An antibody against this site on a bacterial DUF4258 domain-containing protein faced a mixed chemical problem. Hydrophobic side chains from helices, strands and loops lay among arginines and glutamates, so covering the nonpolar surface also meant accommodating charges of both signs.

Target sequence: MGPMSPQKEQNVIDIIRSCVSRKSIFWTYHVSMRMAERFVPRQIIFASLDTYEIIESYPDDKYLPSYLIRAEHEEVVFHILFALDRDNDAVRIITTYTPSSEKWEADGRTRRKS

Starting Fv: VH: QVQLQESGPGLVKPSETLSLTCTVSGFSVSDYYNHWVRQAPGKGLEWLGVINDEEETAYNTPFTSRLTISVDTSKNQFSLKLSSVTAADTAVYYCARSLFQVIPHWGQGTLVTVSS VL: EIVLTQSPDFQSVTPKEKVTITCRASQSVVNLLHWYQQKPDQSPKLLIKHISTLRSGIPSRFSGSGSGTDFTLTINSLEAEDAATYYCQQARKVPYTFGQGTKLEIK

Backbone model:
Amino acid sequence: MGPMSPQKEQNVIDIIRSCVSRKSIFWTYHVSMRMAERFVPRQIIFASLDTYEIIESYPDDKYLPSYLIRAEHEEVVFHILFALDRDNDAVRIITTYTPSSEKWEADGRTRRKS
Amino acid sequence: QVQLQESGPGLVKPSETLSLTCTVSGFSVSDYYNHWVRQAPGKGLEWLGVINDEEETAYNTPFTSRLTISVDTSKNQFSLKLSSVTAADTAVYYCARSLFQVIPHWGQGTLVTVSS
Amino acid sequence: EIVLTQSPDFQSVTPKEKVTITCRASQSVVNLLHWYQQKPDQSPKLLIKHISTLRSGIPSRFSGSGSGTDFTLTINSLEAEDAATYYCQQARKVPYTFGQGTKLEIK
Repeated sequence: MGPMSPQKEQNVIDIIRSCVSRKSIFWTYHVSMRMAERFVPRQIIFASLDTYEIIESYPDDKYLPSYLIRAEHEEVVFHILFALDRDNDAVRIITTYTPSSEKWEADGRTRRKS
Repeated sequence: QVQLQESGPGLVKPSETLSLTCTVSGFSVSDYYNHWVRQAPGKGLEWLGVINDEEETAYNTPFTSRLTISVDTSKNQFSLKLSSVTAADTAVYYCARSLFQVIPHWGQGTLVTVSS
Repeated sequence: EIVLTQSPDFQSVTPKEKVTITCRASQSVVNLLHWYQQKPDQSPKLLIKHISTLRSGIPSRFSGSGSGTDFTLTINSLEAEDAATYYCQQARKVPYTFGQGTKLEIK
């Protein structure tokens, strides 16, 4: 449960980008969500790769370590929750959404205080 | 440049099927969510339905029994068929592309008149 | 299904006035509320997405605000070219729905 070092965070973002670029992805969100509630097509996950930034880390998550990524495409900021599946050299997309102004500052990086 | 263009007959007889095609350019029809929206003369906008990147569809409730949206990836087109039309289906029909649950790209619209 | 109710339905306006159009949703749409402008014989044009984010190229005299169920489009210092019908639209739930529209005309 110790905090993740800056070097470990950089290593994680590099691993996530590598998995996405190699299409080593379990599309858990897209498989489980009904089409009317799906926020983002799969192609946009790839197209936004160069914009990925870790904004929150949950390395001690009960199931798999998970990381909240800020991404951007066509001038829209969105979030992707990835779980890192190191045993399969892959990432799992758990959820994706546009950050609400009630919960996030305008740039989508910092949670709002109440 | 992202462009969408509707095509199809401007006149359809009552009880027949209205059929429209949207030809898209600047993107692949299979990579985005694509919509049909209509507007009766002098009235507001009415969302009809959507087809997603996996060819799944969702339709507005009044149209679930009459509306079919489909895609032809090889022609970069998606289509609308509305069966059993009446004069109430007279409208300008727009195709549109969405991303992030926002619809920034619209076709120019095509008027379809349902009349004997 | 989520009903959007705009106010007013129609407004005759003078250039340089501040104009406010409201949109009320029958249930929360979170941030999935967008504004469109439509001029006669044209397709709708997205102005504002996600309550308050102006589309690239939209003049800064347009702004959006609100949260949950109550939303406002403001035109600060109206110009003659802003005469049009304005629609709010929600994408929180299928079916997507539009407000009934607000028509602005120049006096």

All structures and binding outcomes here were computed, not measured. Each round altered the parent, the best design up to that point. Antibody residues are labelled heavy or light and numbered sequentially along each chain; residues without a chain label belong to the target.

## Round 1: heavy 56

Heavy E56->L was predicted to be deleterious and was dropped. This CDR-H2 glutamate had rested against target M35 and formed a salt bridge with R38. The variant could not be placed reliably, but losing that charge pair was a plausible cost.

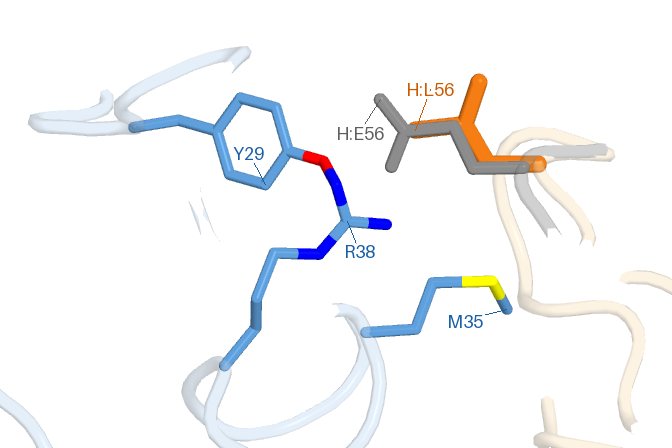
Heavy E56->L near target Y29, M35 and R38, with the old side chain gray, the new one orange and target residues blue. Throughout, dashed lines are the polar contacts of just the one model drawn; the description keeps to bonds found in a majority of the models.

## Round 2: heavy 31 and 52

Heavy D31->N / heavy N52->D was predicted to be neutral, so the parent stayed. In CDR-H1, either residue at heavy 31 touched target Q43. In CDR-H2, the new aspartate let go of M35, and heavy E56 lost its bridge to R38, without an evident net penalty.

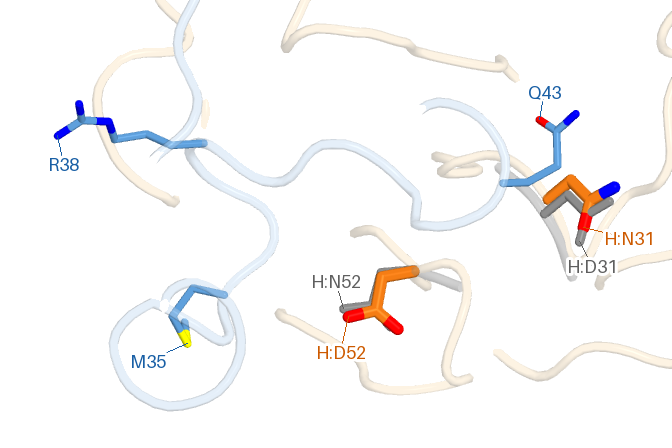
Heavy D31->N / heavy N52->D with target M35, R38 and Q43.

## Round 3: heavy 97

With heavy R97->H, the design was predicted to bind worse and was set aside. The arginine, at the base of CDR-H3, had paired with target E74. No dependable structure emerged, though a shorter, mostly uncharged histidine would probably struggle to keep that salt bridge.

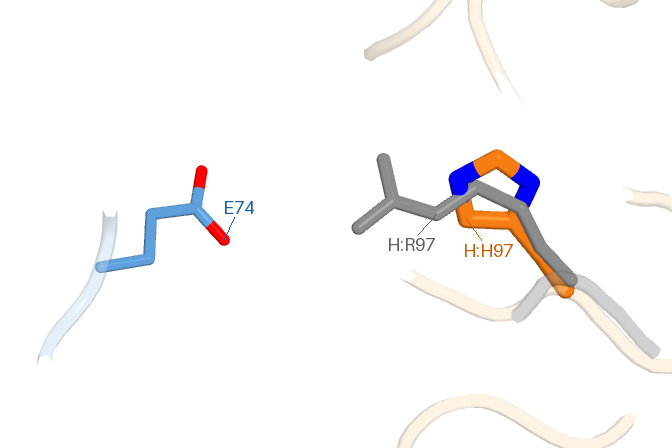
Heavy R97->H beside target E74.

## Round 4: light 30 and 56

Light V30->G / light S56->Y left predicted binding about the same and was not kept. Light 30 in CDR-L1 had no stable target contact before or after. Light 56 in CDR-L2 only grazed E75, even with the larger ring.

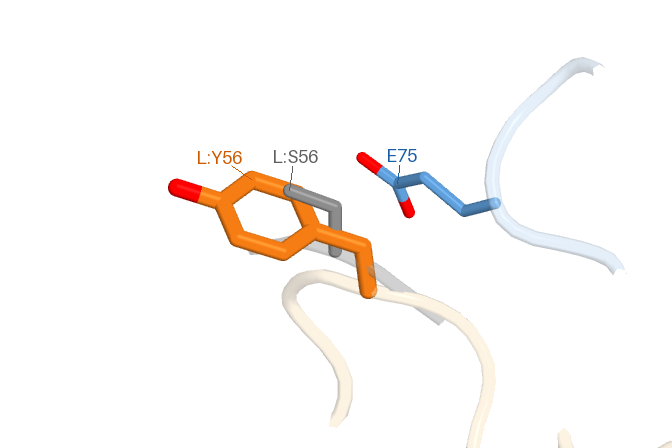
Light S56->Y beside target E75.

## Round 5: heavy 57 and light 31

The prediction for heavy T57->A / light N31->Y was neutral, and the parent stood. The CDR-L1 tyrosine turned faint contacts with target T98 and S100 into packing and hydrogen-bonded to the T98 backbone. Heavy 57 stopped brushing M35 and heavy F100 lost I44, so gains and losses may have cancelled.

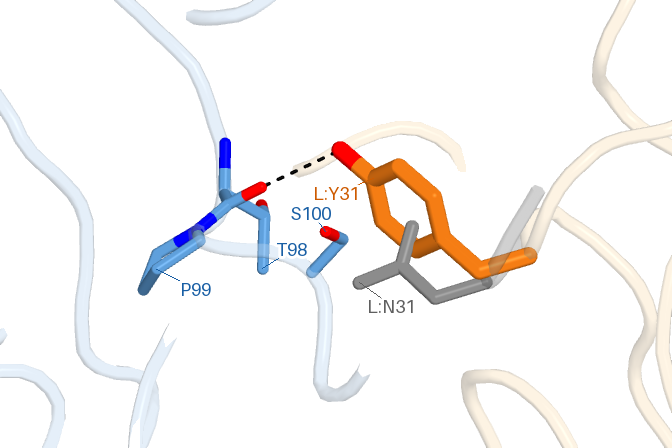
Light N31->Y with target T98, P99 and S100.

## Round 6: heavy 97

Heavy R97->K was predicted to be deleterious, and arginine stayed. The lysine's contacts were uncertain. Taken with the histidine result, this suggested that pairing with target E74 depended on arginine's reach or hydrogen-bonding geometry as well as its charge.

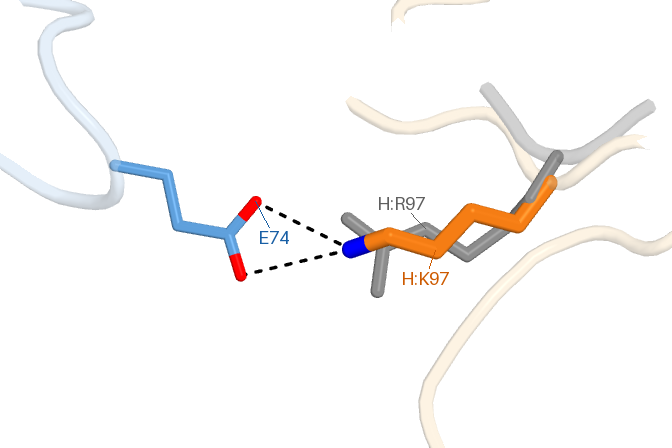
Heavy R97->K beside target E74.

## Round 7: heavy 100

Heavy F100->V was predicted to bind better and became the parent. The CDR-H3 phenylalanine had touched target F39, V40, I44, H73, V76 and F78; valine kept only V40, V76 and F78. Heavy Y33 gained packing with F39 and a hydrogen bond to the R38 backbone, and heavy E54 bonded to H30, while heavy V50 eased off M35 and heavy L99 off P41. The smaller side chain may have let neighboring loops settle more favorably.

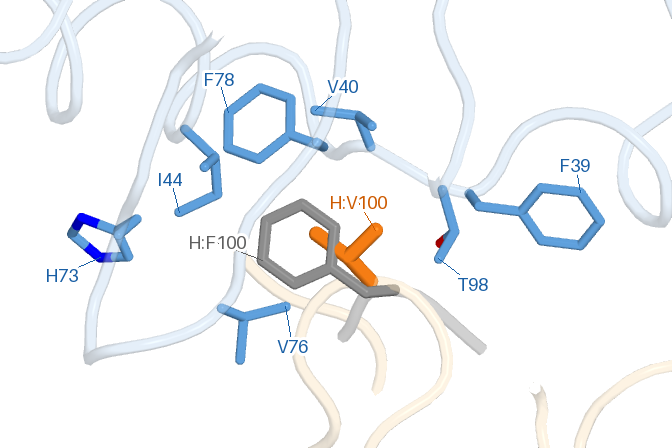
Heavy F100->V among target F39, V40, I44, H73, V76 and F78.

## Round 8: heavy 52

Heavy N52->W was predicted to be strongly deleterious and was discarded. Asparagine had lain against target M35, and the variant had no trustworthy placement. Since the similarly sized aspartate had been tolerated within a paired change, bulk was the likely problem.

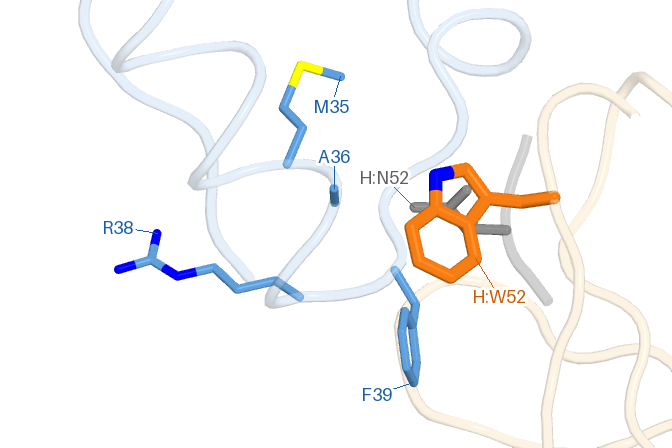
Heavy N52->W with target M35, A36, R38 and F39.

## Round 9: heavy 101

Predicted binding was far worse with heavy Q101->Y, which was rejected. This CDR-H3 glutamine had leaned on target F39 while hydrogen-bonding to T98. A rigid ring may have been unable to do both, although the modelled complex was too uncertain to show it.

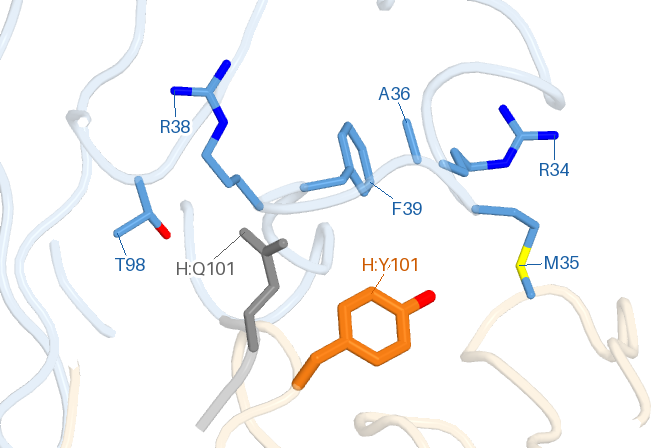
Heavy Q101->Y near target R38, F39 and T98.

## Round 10: heavy 50

Heavy V50->I was predicted to be neutral and was not carried forward. Both side chains merely skimmed target M35, so the extra carbon apparently found little to do. Heavy E54 gained packing against H30 without clear benefit.

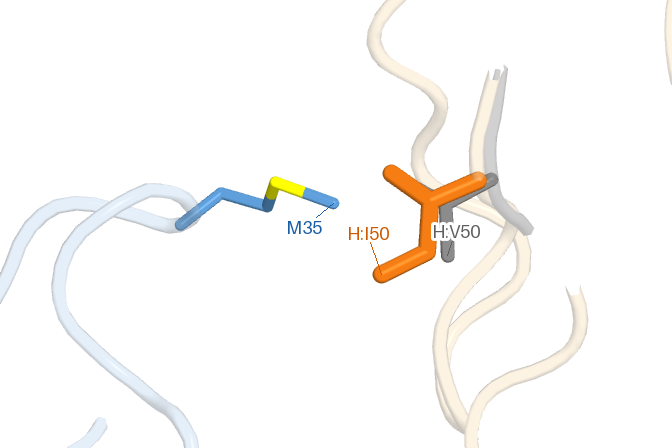
Heavy V50->I beside target M35.

## Round 11: heavy 99

Heavy L99->V was predicted to be strongly beneficial and gave a new parent. The CDR-H3 valine kept target H73, E74 and V76 but released I44. Light K49, in the framework, now reached V76, while heavy V100 lost it. A shorter, beta-branched residue may have fitted more easily here, though the contacts alone did not explain so large a gain.

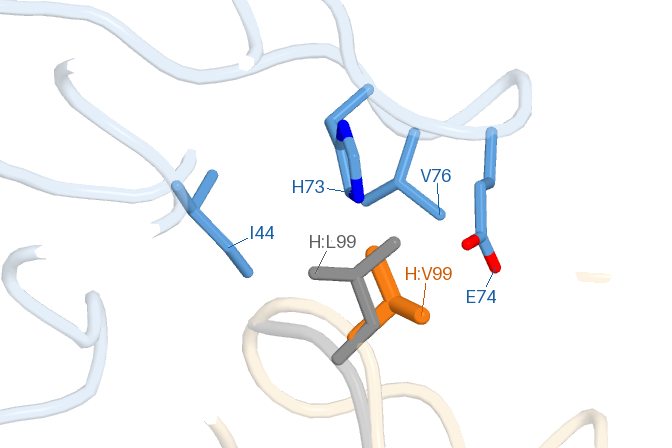
Heavy L99->V with target I44, H73, E74 and V76.

## Round 12: light 96

Light Y96->W was predicted to improve binding and was kept. Where the CDR-L3 tyrosine had hardly reached target F39, the larger indole packed against it, probably burying more nonpolar surface. Heavy V100 also regained V76, and light N31 hydrogen-bonded to the backbone of target S101.

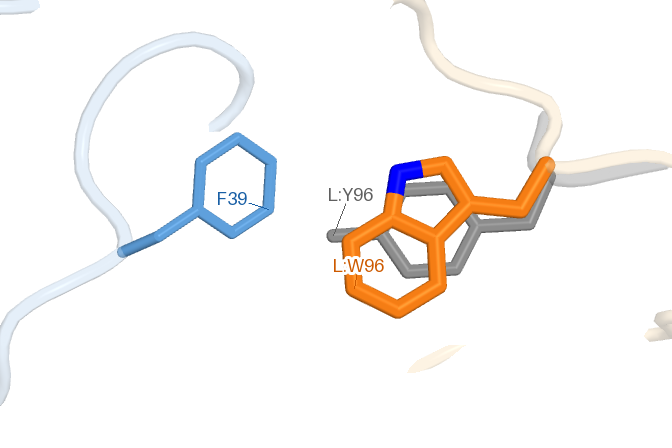
Light Y96->W beside target F39.

## Round 13: heavy 53 and light 50

Heavy D53->M / light H50->W was predicted to bind far worse, leaving the parent in place. Methionine still touched target P41 but lost aspartate's hydrogen bond to the R42 backbone. The CDR-L2 tryptophan kept T98 and added V76. Despite new packing elsewhere, heavy Y33 lost its hold on R38 and heavy N52 left M35. Lost hydrogen bonds may have mattered, but neither change could be blamed alone.

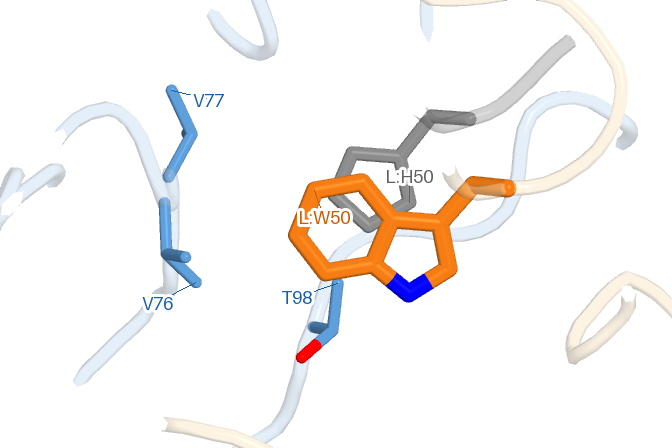
Light H50->W with target V76, V77 and T98.

## Round 14: heavy 54 and 99

Together, heavy E54->L / heavy V99->L were predicted to be deleterious and were dropped. Leucine at heavy 54 touched target R42 but gave up the salt bridges to R38 and R42 and the contacts with H30; heavy D53 bridged to R42 instead. Leucine at heavy 99 reached I44 again, reversing round 11, so the effect of removing the glutamate remained unclear.

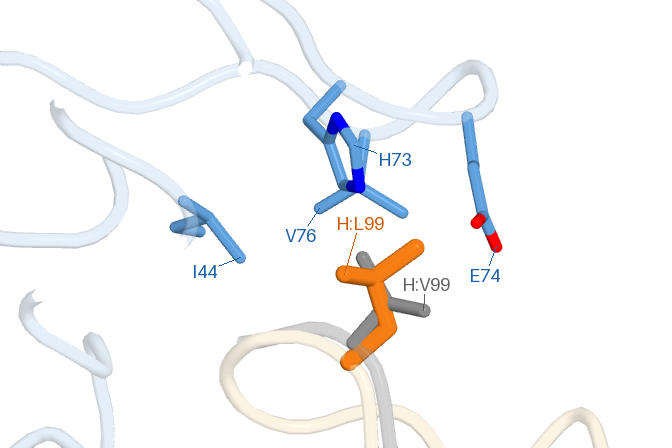
Heavy V99->L with target I44, H73, E74 and V76.

## Round 15: light 30

Light V30->E made little predicted difference and was not retained. In this parent, valine lay against target S100 and E102. Glutamate instead put a like charge near E102, and light N31 lost its bond to S101. Solvent around this target loop may have softened the repulsion.

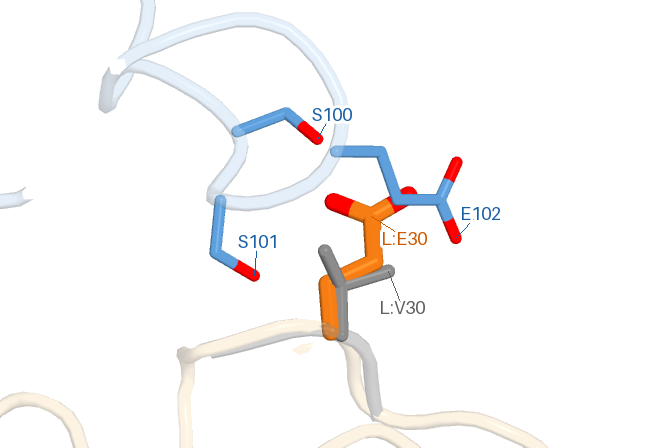
Light V30->E with target S100, S101 and E102.

## Round 16: heavy 101

A large loss of binding was predicted for heavy Q101->L, so glutamine stayed. Leucine preserved packing with target F39 but could not hydrogen-bond to T98, and light N31 lost its bond to S101. Alongside the tyrosine result, this pointed to a need for glutamine's flexible, polar side chain.

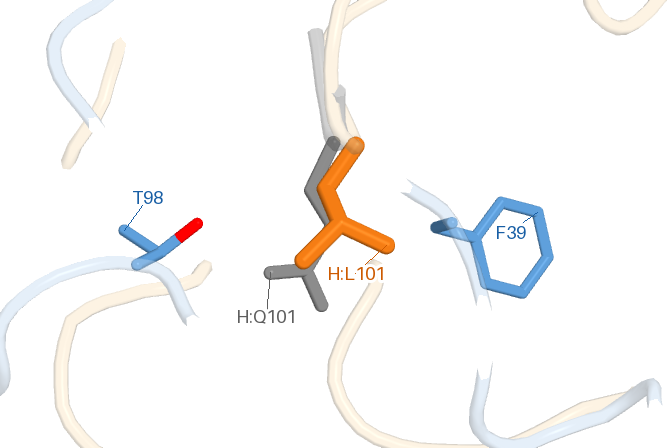
Heavy Q101->L with target F39 and T98.

## Round 17: heavy 58 and light 94

Heavy A58->Y / light V94->L was predicted to be beneficial, and both changes entered the parent. In CDR-H2, alanine's contact with target M35 gave way to tyrosine's with A36. In CDR-L3, leucine kept A36 and F39. The larger residues may have covered this patch more fully, but their contributions were not separated.

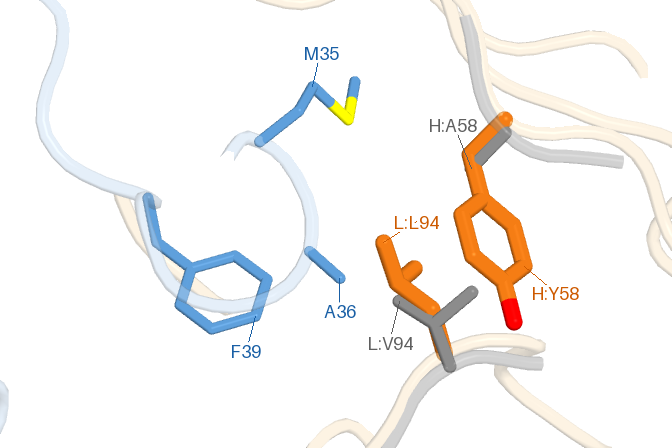
Heavy A58->Y / light V94->L with target M35, A36 and F39.

## Round 18: heavy 32

Heavy Y32->R was predicted to bind much worse and was not adopted. The CDR-H1 tyrosine had rested on target I44 and hydrogen-bonded to H73. Arginine bonded to Q43 and H73 and lay against H73, but abandoned I44. Heavy Y33 lost R38 and heavy N52 lost M35, while heavy V50 gained F39 and heavy Q101 gained R38. The same shifts had appeared in round 13, suggesting a less favorable seating of the heavy loops.

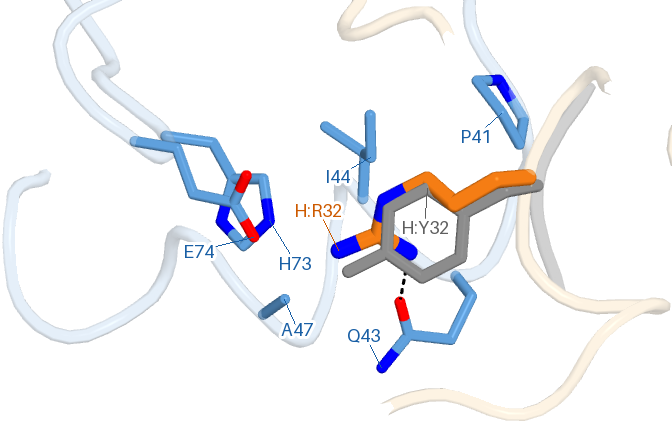
Heavy Y32->R near target Q43, I44 and H73.

## The resulting design

The best design came from round 17 and was predicted to bind far better than the start, with a confidently modelled interface. It carried heavy A58->Y / heavy L99->V / heavy F100->V / light V94->L / light Y96->W.

Final Fv: VH: QVQLQESGPGLVKPSETLSLTCTVSGFSVSDYYNHWVRQAPGKGLEWLGVINDEEETYYNTPFTSRLTISVDTSKNQFSLKLSSVTAADTAVYYCARSVVQVIPHWGQGTLVTVSS VL: EIVLTQSPDFQSVTPKEKVTITCRASQSVVNLLHWYQQKPDQSPKLLIKHISTLRSGIPSRFSGSGSGTDFTLTINSLEAEDAATYYCQQARKLPWTFGQGTKLEIK

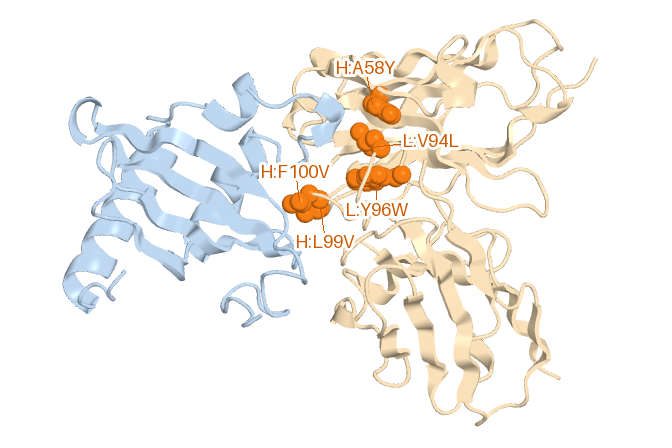
The whole final complex, with the target pale blue, the antibody pale orange and side chains that differ from the start as orange spheres.

## What this target wanted

The predictions favored compact hydrophobic residues in CDR-H3: valine at heavy 99 against target H73, E74 and V76, and valine at heavy 100 against V40, V76 and F78. More bulk suited the A36 and F39 patch, supplied by light W96 and by heavy Y58 together with light L94.

Around this packing, they favored specific polar partners: heavy R97 for target E74, heavy Q101 for T98 and heavy E56 for R38. Tyrosine suited heavy 32, beside I44 and H73. The best design also held target backbone through heavy Y33 and heavy D53, and paired heavy E54 with R38 and R42, though none of these was tested alone.

The predictions argued against larger residues at heavy 99 and 100, tryptophan at heavy 52, arginine at heavy 32, and replacing the polar partners with hydrophobic groups or even a near match such as lysine at heavy 97. Added contacts did not by themselves mean better predicted binding.